Interviewer: The target is regucalcin from Protostomia: MFYTHSIPRKIFSYDYDIHSGEASREEVVVDFTDKEWSEYGMPDGMTTDVMDKLWVAAFKSSRVFQIDPETGKILQTIKFPVSEMTSCCFGGPNYDELYVTSSHLSLTDEEFKNNEPLAGSLFKVTETGAKGRPAFSFQG

The starting minibinder is: QKVHAYPPIDSFIITEDELERFIREIEPNAEMHEFSSRLGGHARLFAYRKNGKERVALVQRIGGLFRVTIFEIQPEELNIN

A model of the two together, with the target as the first chain:
């Protein structure tokens, strides 16, 4: 089970015991604590592909990252014309198109109008080289 | 990779009962995705078709109500004039 923790700028994994309700074996998968905000931001919504790689929207980074959870290494970086990437999921007829949501929650009106007029848009990324799973719930 | 942007075409705030009706109207042709974000907690994204056009509805809970934002996906080649 993966869980985003935006304030410490980390992504954790856990083993979850359904009988006791206890999470155990917390491990840091991604650590952006000491990374530059403009390039790494803070981890927000995420999904996985069929190769079990993470796809993470990094709020205030203008980026979505594909990450290998076994090594913590970034495999791909997708850049956007807005800073506040909030979440992502796979869709399309072959589940190989990545939908990415964005916001403008922390932008002033001037920043929105002059710097990031596309903030709040839905983005669709094609030619990702990856496929998601058919539509079902996932926990970010 | 190629990145395509779709600004919102509509946004409205509705009750839970109104949301249930909205979902029922799109459900035969819709795919639902659930995800969490730092700001919205639980959110749902519906990909569906209306009048031959692909649409996406983003549903975010705001207290006892829901904000629904509608996006319309255009084929990239057809949007170039």
């Amino acid at each position: 089970m993966f869980y985003t923790h935006s304030i410490p700028r980390k992504i954790f994994s856990y083993d979850y015991d359904i009988h006791s309700g206890e999470a155990s074996r917390e491990e840091v998968v991604v650590d952006f604590t000491d990374k530059e905000w403009s390039e790494y931001g803070m981890p927000d919504g995420m999904t996985t592909d069929v190769m079990d790689k993470l796809w993470v929207a990094a709020f205030k980074s203008s980026r979505v990252f594909q990450i290998d959870p076994e090594t913590g290494k970034i495999l791909q970086t997708i850049k956007f014309p807005v800073s506040e990437m909030t979440s992502c999921c796979f869709g399309g007829p072959n589940y190989d198109e990545l939908y990415v949501t964005s916001s403008h929650l922390s932008l002033t009106d001037e920043e929105f109008k002059n710097n990031e007029p596309l903030a709040g848009s839905l983005f669709k990324v094609t030619e990702t080289g990856a496929k998601g799973r058919p539509a079902f719930s996932f926990q970010g | 990779q190629k990145v395509h942007a779709y600004p919102p075409i509509d946004s409205f705030i509705i009750t839970e009962d109104e949301l249930e009706r909205f979902i029922r109207e799109i459900e035969p042709n819709a795919e639902m995705h659930e995800f969490s974000s730092r700001l919205g907690g639980h959110a749902r994204l519906f990909a569906y078709r209306k009048n031959g056009k692909e649409r996406v509805a983003l549903v975010q809970r705001i207290g006892g109500l829901f904000r629904v934002t509608i996006f319309e996906i255009q084929p990239e080649e057809l949007n170039i004039n």

Designer: All structures and binding effects here are computed predictions, not measurements.

Interviewer: What happens with F35Y, V56T, L58F and F71L in the binder?

Designer: That variant scores far below the start. Binder strand positions 35 and 56 lose target S87 and L122, and L71 only grazes L122. F58 adds L122 to its T101 contact, but the binder shifts. No single change can be blamed.

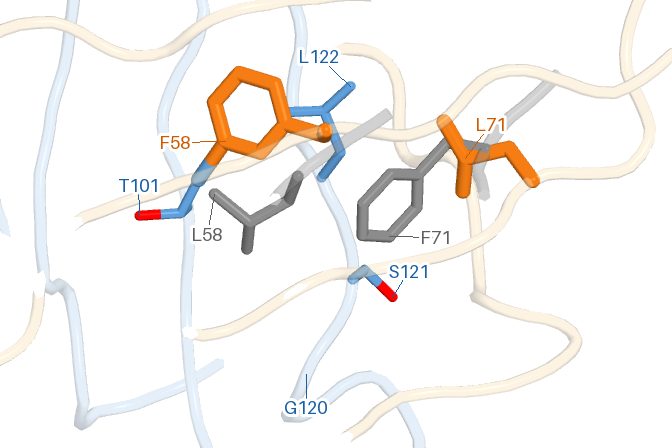
L58F and F71L near target T101 and L122, with old side chains gray, new ones orange and target residues blue. Here and below, any dashes link polar atoms that lie close in one sampled model; a bond that most other predictions lack is treated as absent in the text.

Interviewer: And E54S alone?

Designer: It is predicted to be harmless, with no gain. Binder strand residue E54 hydrogen-bonds to target Y99 and the shorter serine does not, so that bond seems dispensable.

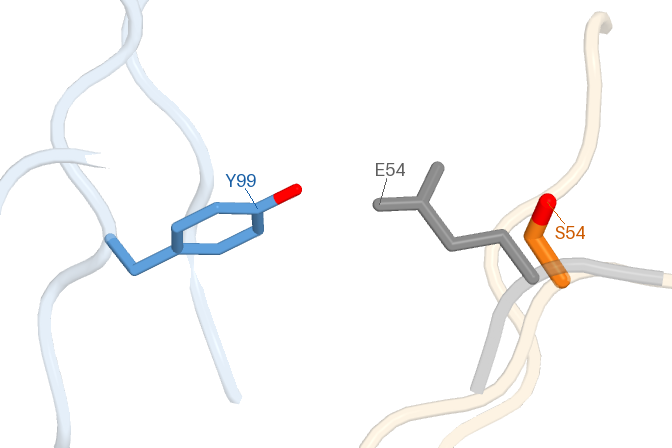
E54S beside target Y99.

Interviewer: What about M32A, H33T, S37V and F71H?

Designer: They are expected to reduce affinity. Binder H33 rests against target C89 and A135, whereas threonine makes no lasting contact, and the faint contacts at 32 and 37 vanish. H71 still meets target S121 and L122, though with a more polar ring.

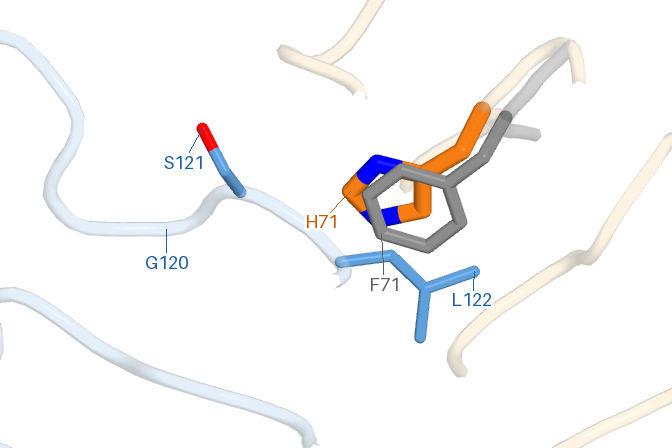
F71H near target S121 and L122.

Interviewer: What does F71V do by itself?

Designer: It gives a weaker predicted binder. Valine keeps target L122 but loses S121, suggesting that phenylalanine's broad ring covers this patch better.

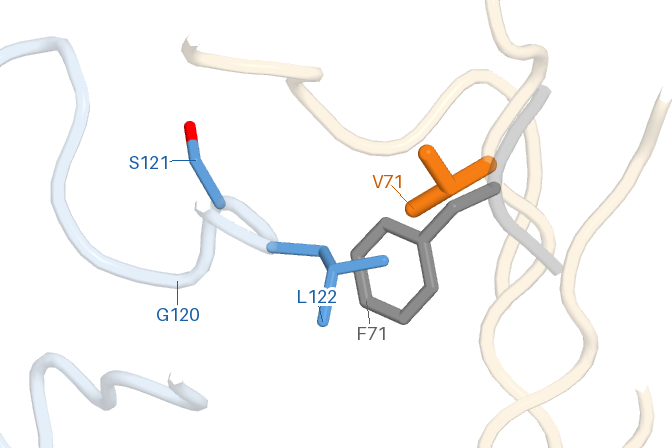
F71V with target G120, S121 and L122.

Interviewer: How does L39D fare?

Designer: It scores level with the start. This binder loop position trades hydrophobic contact with target F59 for a backbone hydrogen bond to T4, perhaps an even exchange.

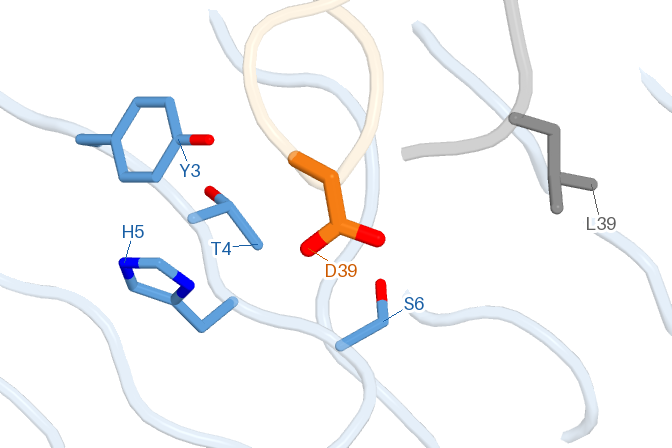
L39D near target T4 and H5, with the old binder laid onto the new pose.

Interviewer: And Q1D with R38N?

Designer: Predicted affinity hardly moves. Binder N38 keeps the backbone bond to target D44 and adds hydrogen bonds to T4. At the binder's tip, D1 loses target Q76 and I78, and neighboring K2 loses its salt bridge to E127.

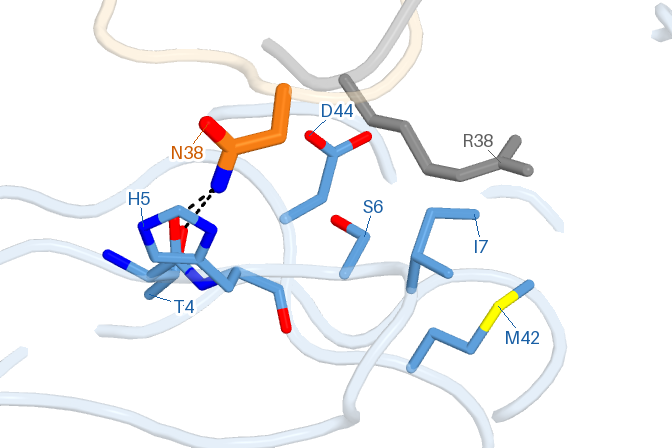
R38N near target T4 and D44.

Interviewer: What about V3I and H4Y, in the binder's first strand?

Designer: The pair is predicted to be neutral. The larger I3 adds target I78 to its contacts with F80, F123 and V125. Y4 lies against target T126 instead of hydrogen-bonding to it, and binder K2 loses E127. The start remains the current lead.

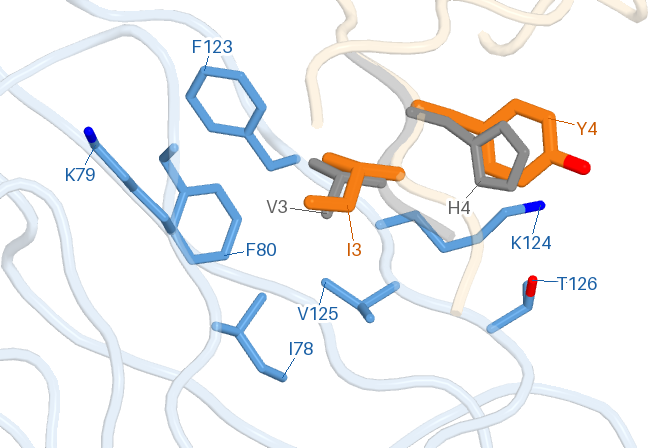
V3I and H4Y near target I78, F123 and T126.

Interviewer: Suppose we combine Q1S, R38I, I73F and I80V?

Designer: That is expected to enhance affinity, and all four carry into the current lead. In the binder's loops, F73 settles against target Y99, L122 and K124, which isoleucine only brushed. I38 adds target T4 and H5, and V80 finds P81, while S1 loses the Q76 bond. Extra nonpolar contact may explain it, but no change is isolated.

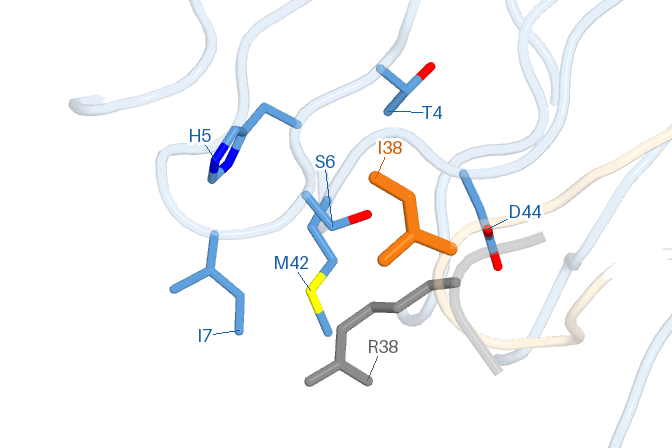
R38I near target T4, H5 and D44.

Interviewer: And A5E with F71N?

Designer: This variant scores about the same as the current lead. Binder E5 extends beyond target F123 to L118 and hydrogen-bonds to S121, while N71 keeps only L122. Since F71V alone is predicted to be harmful, the longer residue at 5 may be compensating.

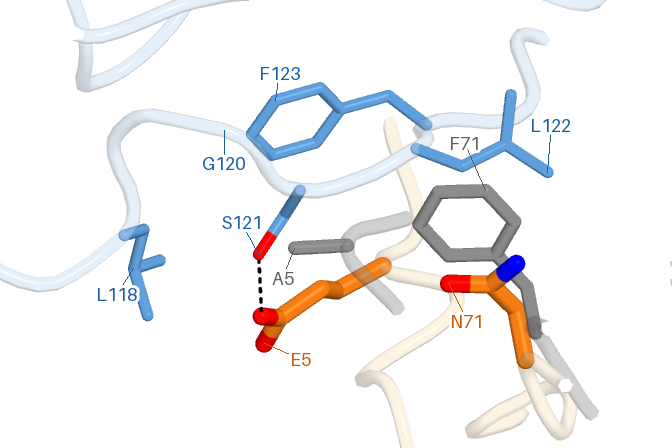
A5E and F71N near target L118, S121 and L122.

Interviewer: What about H4Y with A5L?

Designer: This is expected to be a stronger binder and becomes the current lead. Binder Y4 keeps the backbone pairing with target K124 and leans on T126, while L5 spans L118 and F123, a good chemical match. H4Y brought no gain alongside V3I, which hints at leucine without proving it.

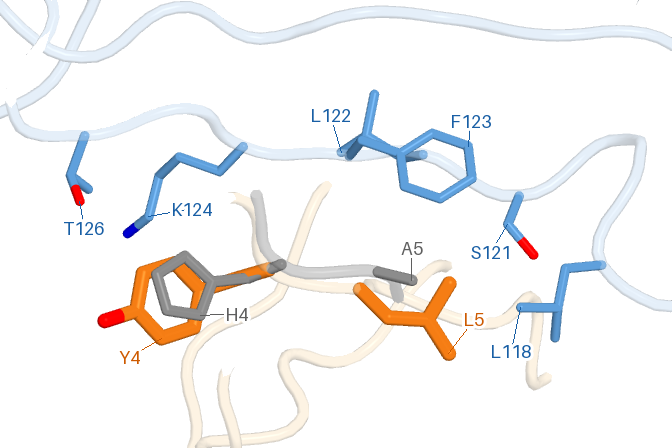
H4Y and A5L near target L118, F123 and T126.

Interviewer: How do E27T, A47L, F71A and V80F do?

Designer: Together they are predicted to be harmful. Binder T27 loses target F138 and Q139, and A71 loses S121 and L122. L47 stays on target Y99, and the new ring at 80 widens its contact from target K79 to F80 and P81, apparently too little to compensate.

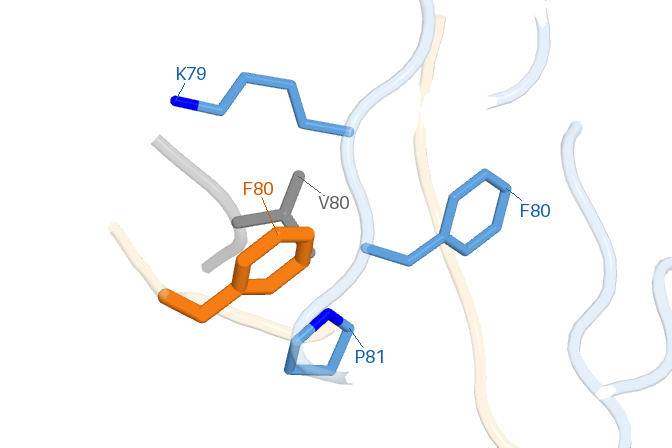
V80F beside target K79, F80 and P81.

Interviewer: And V80F with L39M?

Designer: That is predicted to be harmless, but no better. The ring makes the same contacts, and flexible binder M39 reaches target M42 and D44 as well as F59. More contact does not always help.

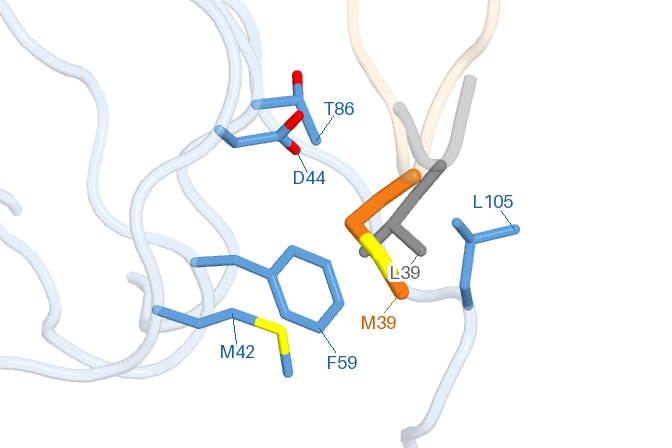
L39M near target M42, D44 and F59.

Interviewer: What about Y4D, Y6H, F35D and I38V?

Designer: They are expected to reduce affinity sharply. No reliable bound arrangement emerges, so the new contacts are unknown. In the current lead, binder Y4 covers target T126, Y6 covers L122 and K124, and F35 covers S87, C89 and T101. Replacing three aromatics with smaller, more polar residues plausibly removes too much packing.

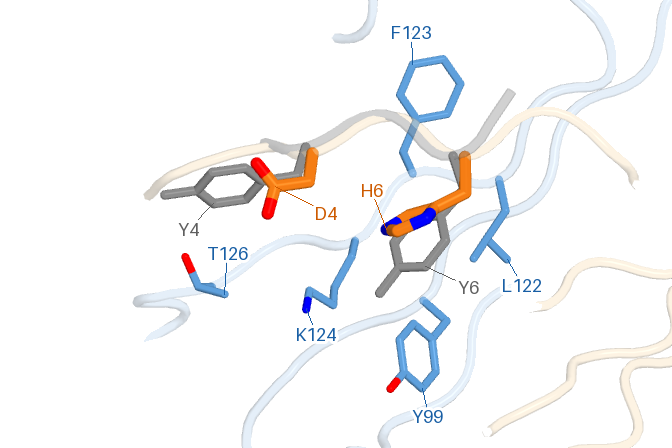
Y6H and Y4D near target L122, K124 and T126.

Interviewer: And I38S alone?

Designer: It scores on a par with the current lead. Serine swaps packing against target T4 for a hydrogen bond to S6. The binder's backbone bond to target D44 persists, as with arginine and asparagine, so the side chain seems secondary.

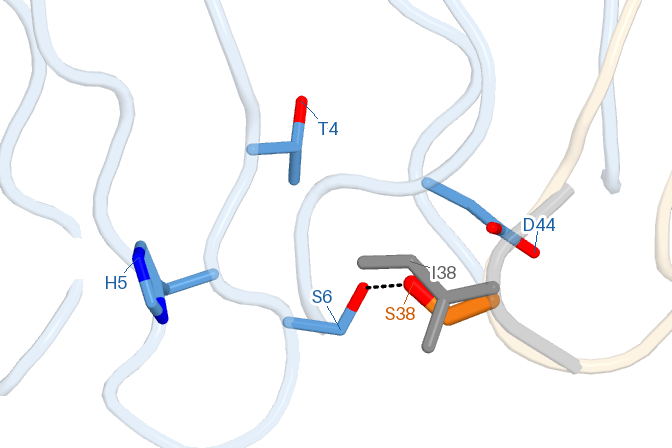
I38S near target T4, S6 and D44.

Interviewer: What does A30Q do?

Designer: It is predicted to be helpful and joins the current lead. Alanine in this binder strand has no lasting contact, whereas glutamine reaches target G91 and G92 and hydrogen-bonds to the G92 backbone. Glycines leave their backbone accessible, which probably suits a long polar side chain.

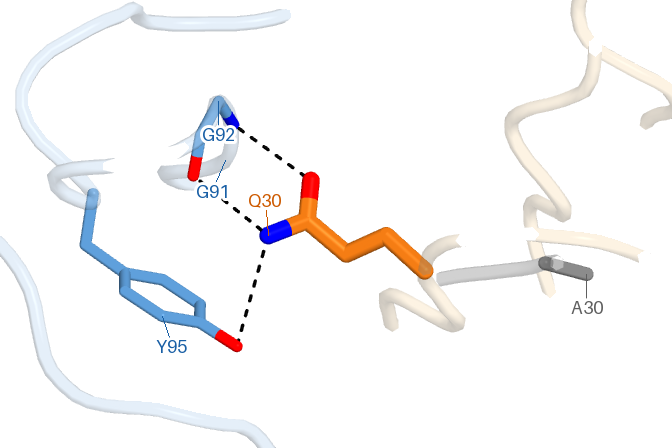
A30Q beside target G91 and G92.

Interviewer: What about S1D, K2L, Y6N and V80P?

Designer: That is expected to be a much weaker binder. Binder D1 takes over the backbone pairing with target T126 from position 2, suggesting the strand slips. L2 meets target F80 and V125 instead of forming the E127 salt bridge. N6 loses target Y99, L122 and K124, and P80 loses the patch around P81.

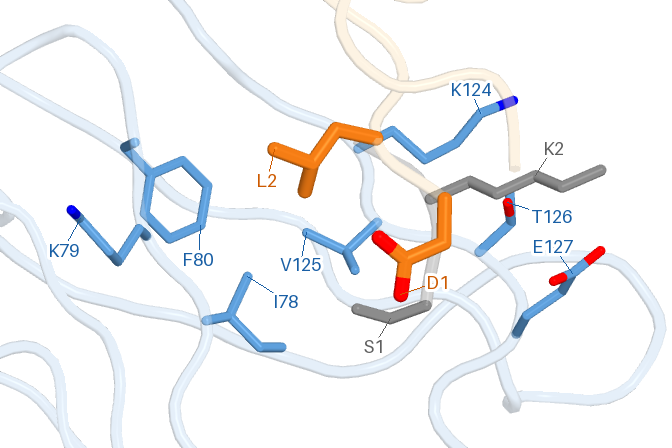
K2L and S1D near target F80, V125, T126 and E127.

Interviewer: And P8V with E31Q?

Designer: Predicted affinity is essentially unchanged, so neither is kept. In the binder's loop, V8 only skims target S121, where proline sat against it. Position 31 grazes target A135 either way.

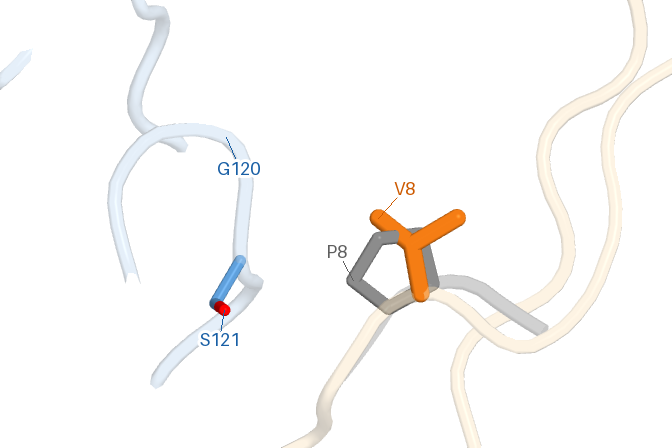
P8V near target G120 and S121.

Interviewer: Which design is best overall?

Designer: The one carrying Q1S, H4Y, A5L, A30Q, R38I, I73F and I80V. It scores far above the start, with a confidently predicted interface: SKVYLYPPIDSFIITEDELERFIREIEPNQEMHEFSSILGGHARLFAYRKNGKERVALVQRIGGLFRVTIFEFQPEELNVN

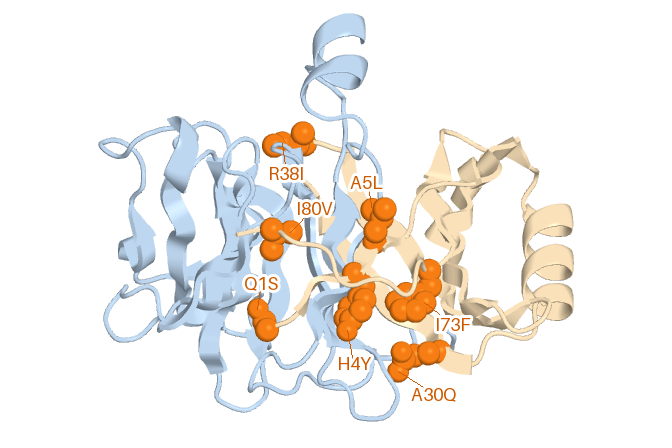
The final complex, with the target pale blue, the binder pale orange and changed side chains as orange spheres.

Interviewer: So what does this target want?

Designer: The predictions favor a binder strand whose K2, Y4 and Y6 pair by backbone with target T126, K124 and L122. Lysine at 2 complements target E127, hydrophobic residues at 3 and 5 cover F80, F123 and L118, and tyrosine at 6 lies across Y99, L122 and K124. Binder V56 and F71 also cover target L122.

Elsewhere, they favor glutamine at binder position 30 for the target's G92 backbone, and backbone bonds from binder 35 to target S87 and from 37 and 38 to D44. Binder positions 38, 39 and 54 tolerate varied side chains.

The clearest thing to avoid is shrinking binder F71 without compensation. Replacing binder Y6 or F35, or disturbing the strand pairing, also looks risky, though that evidence comes only from combined changes.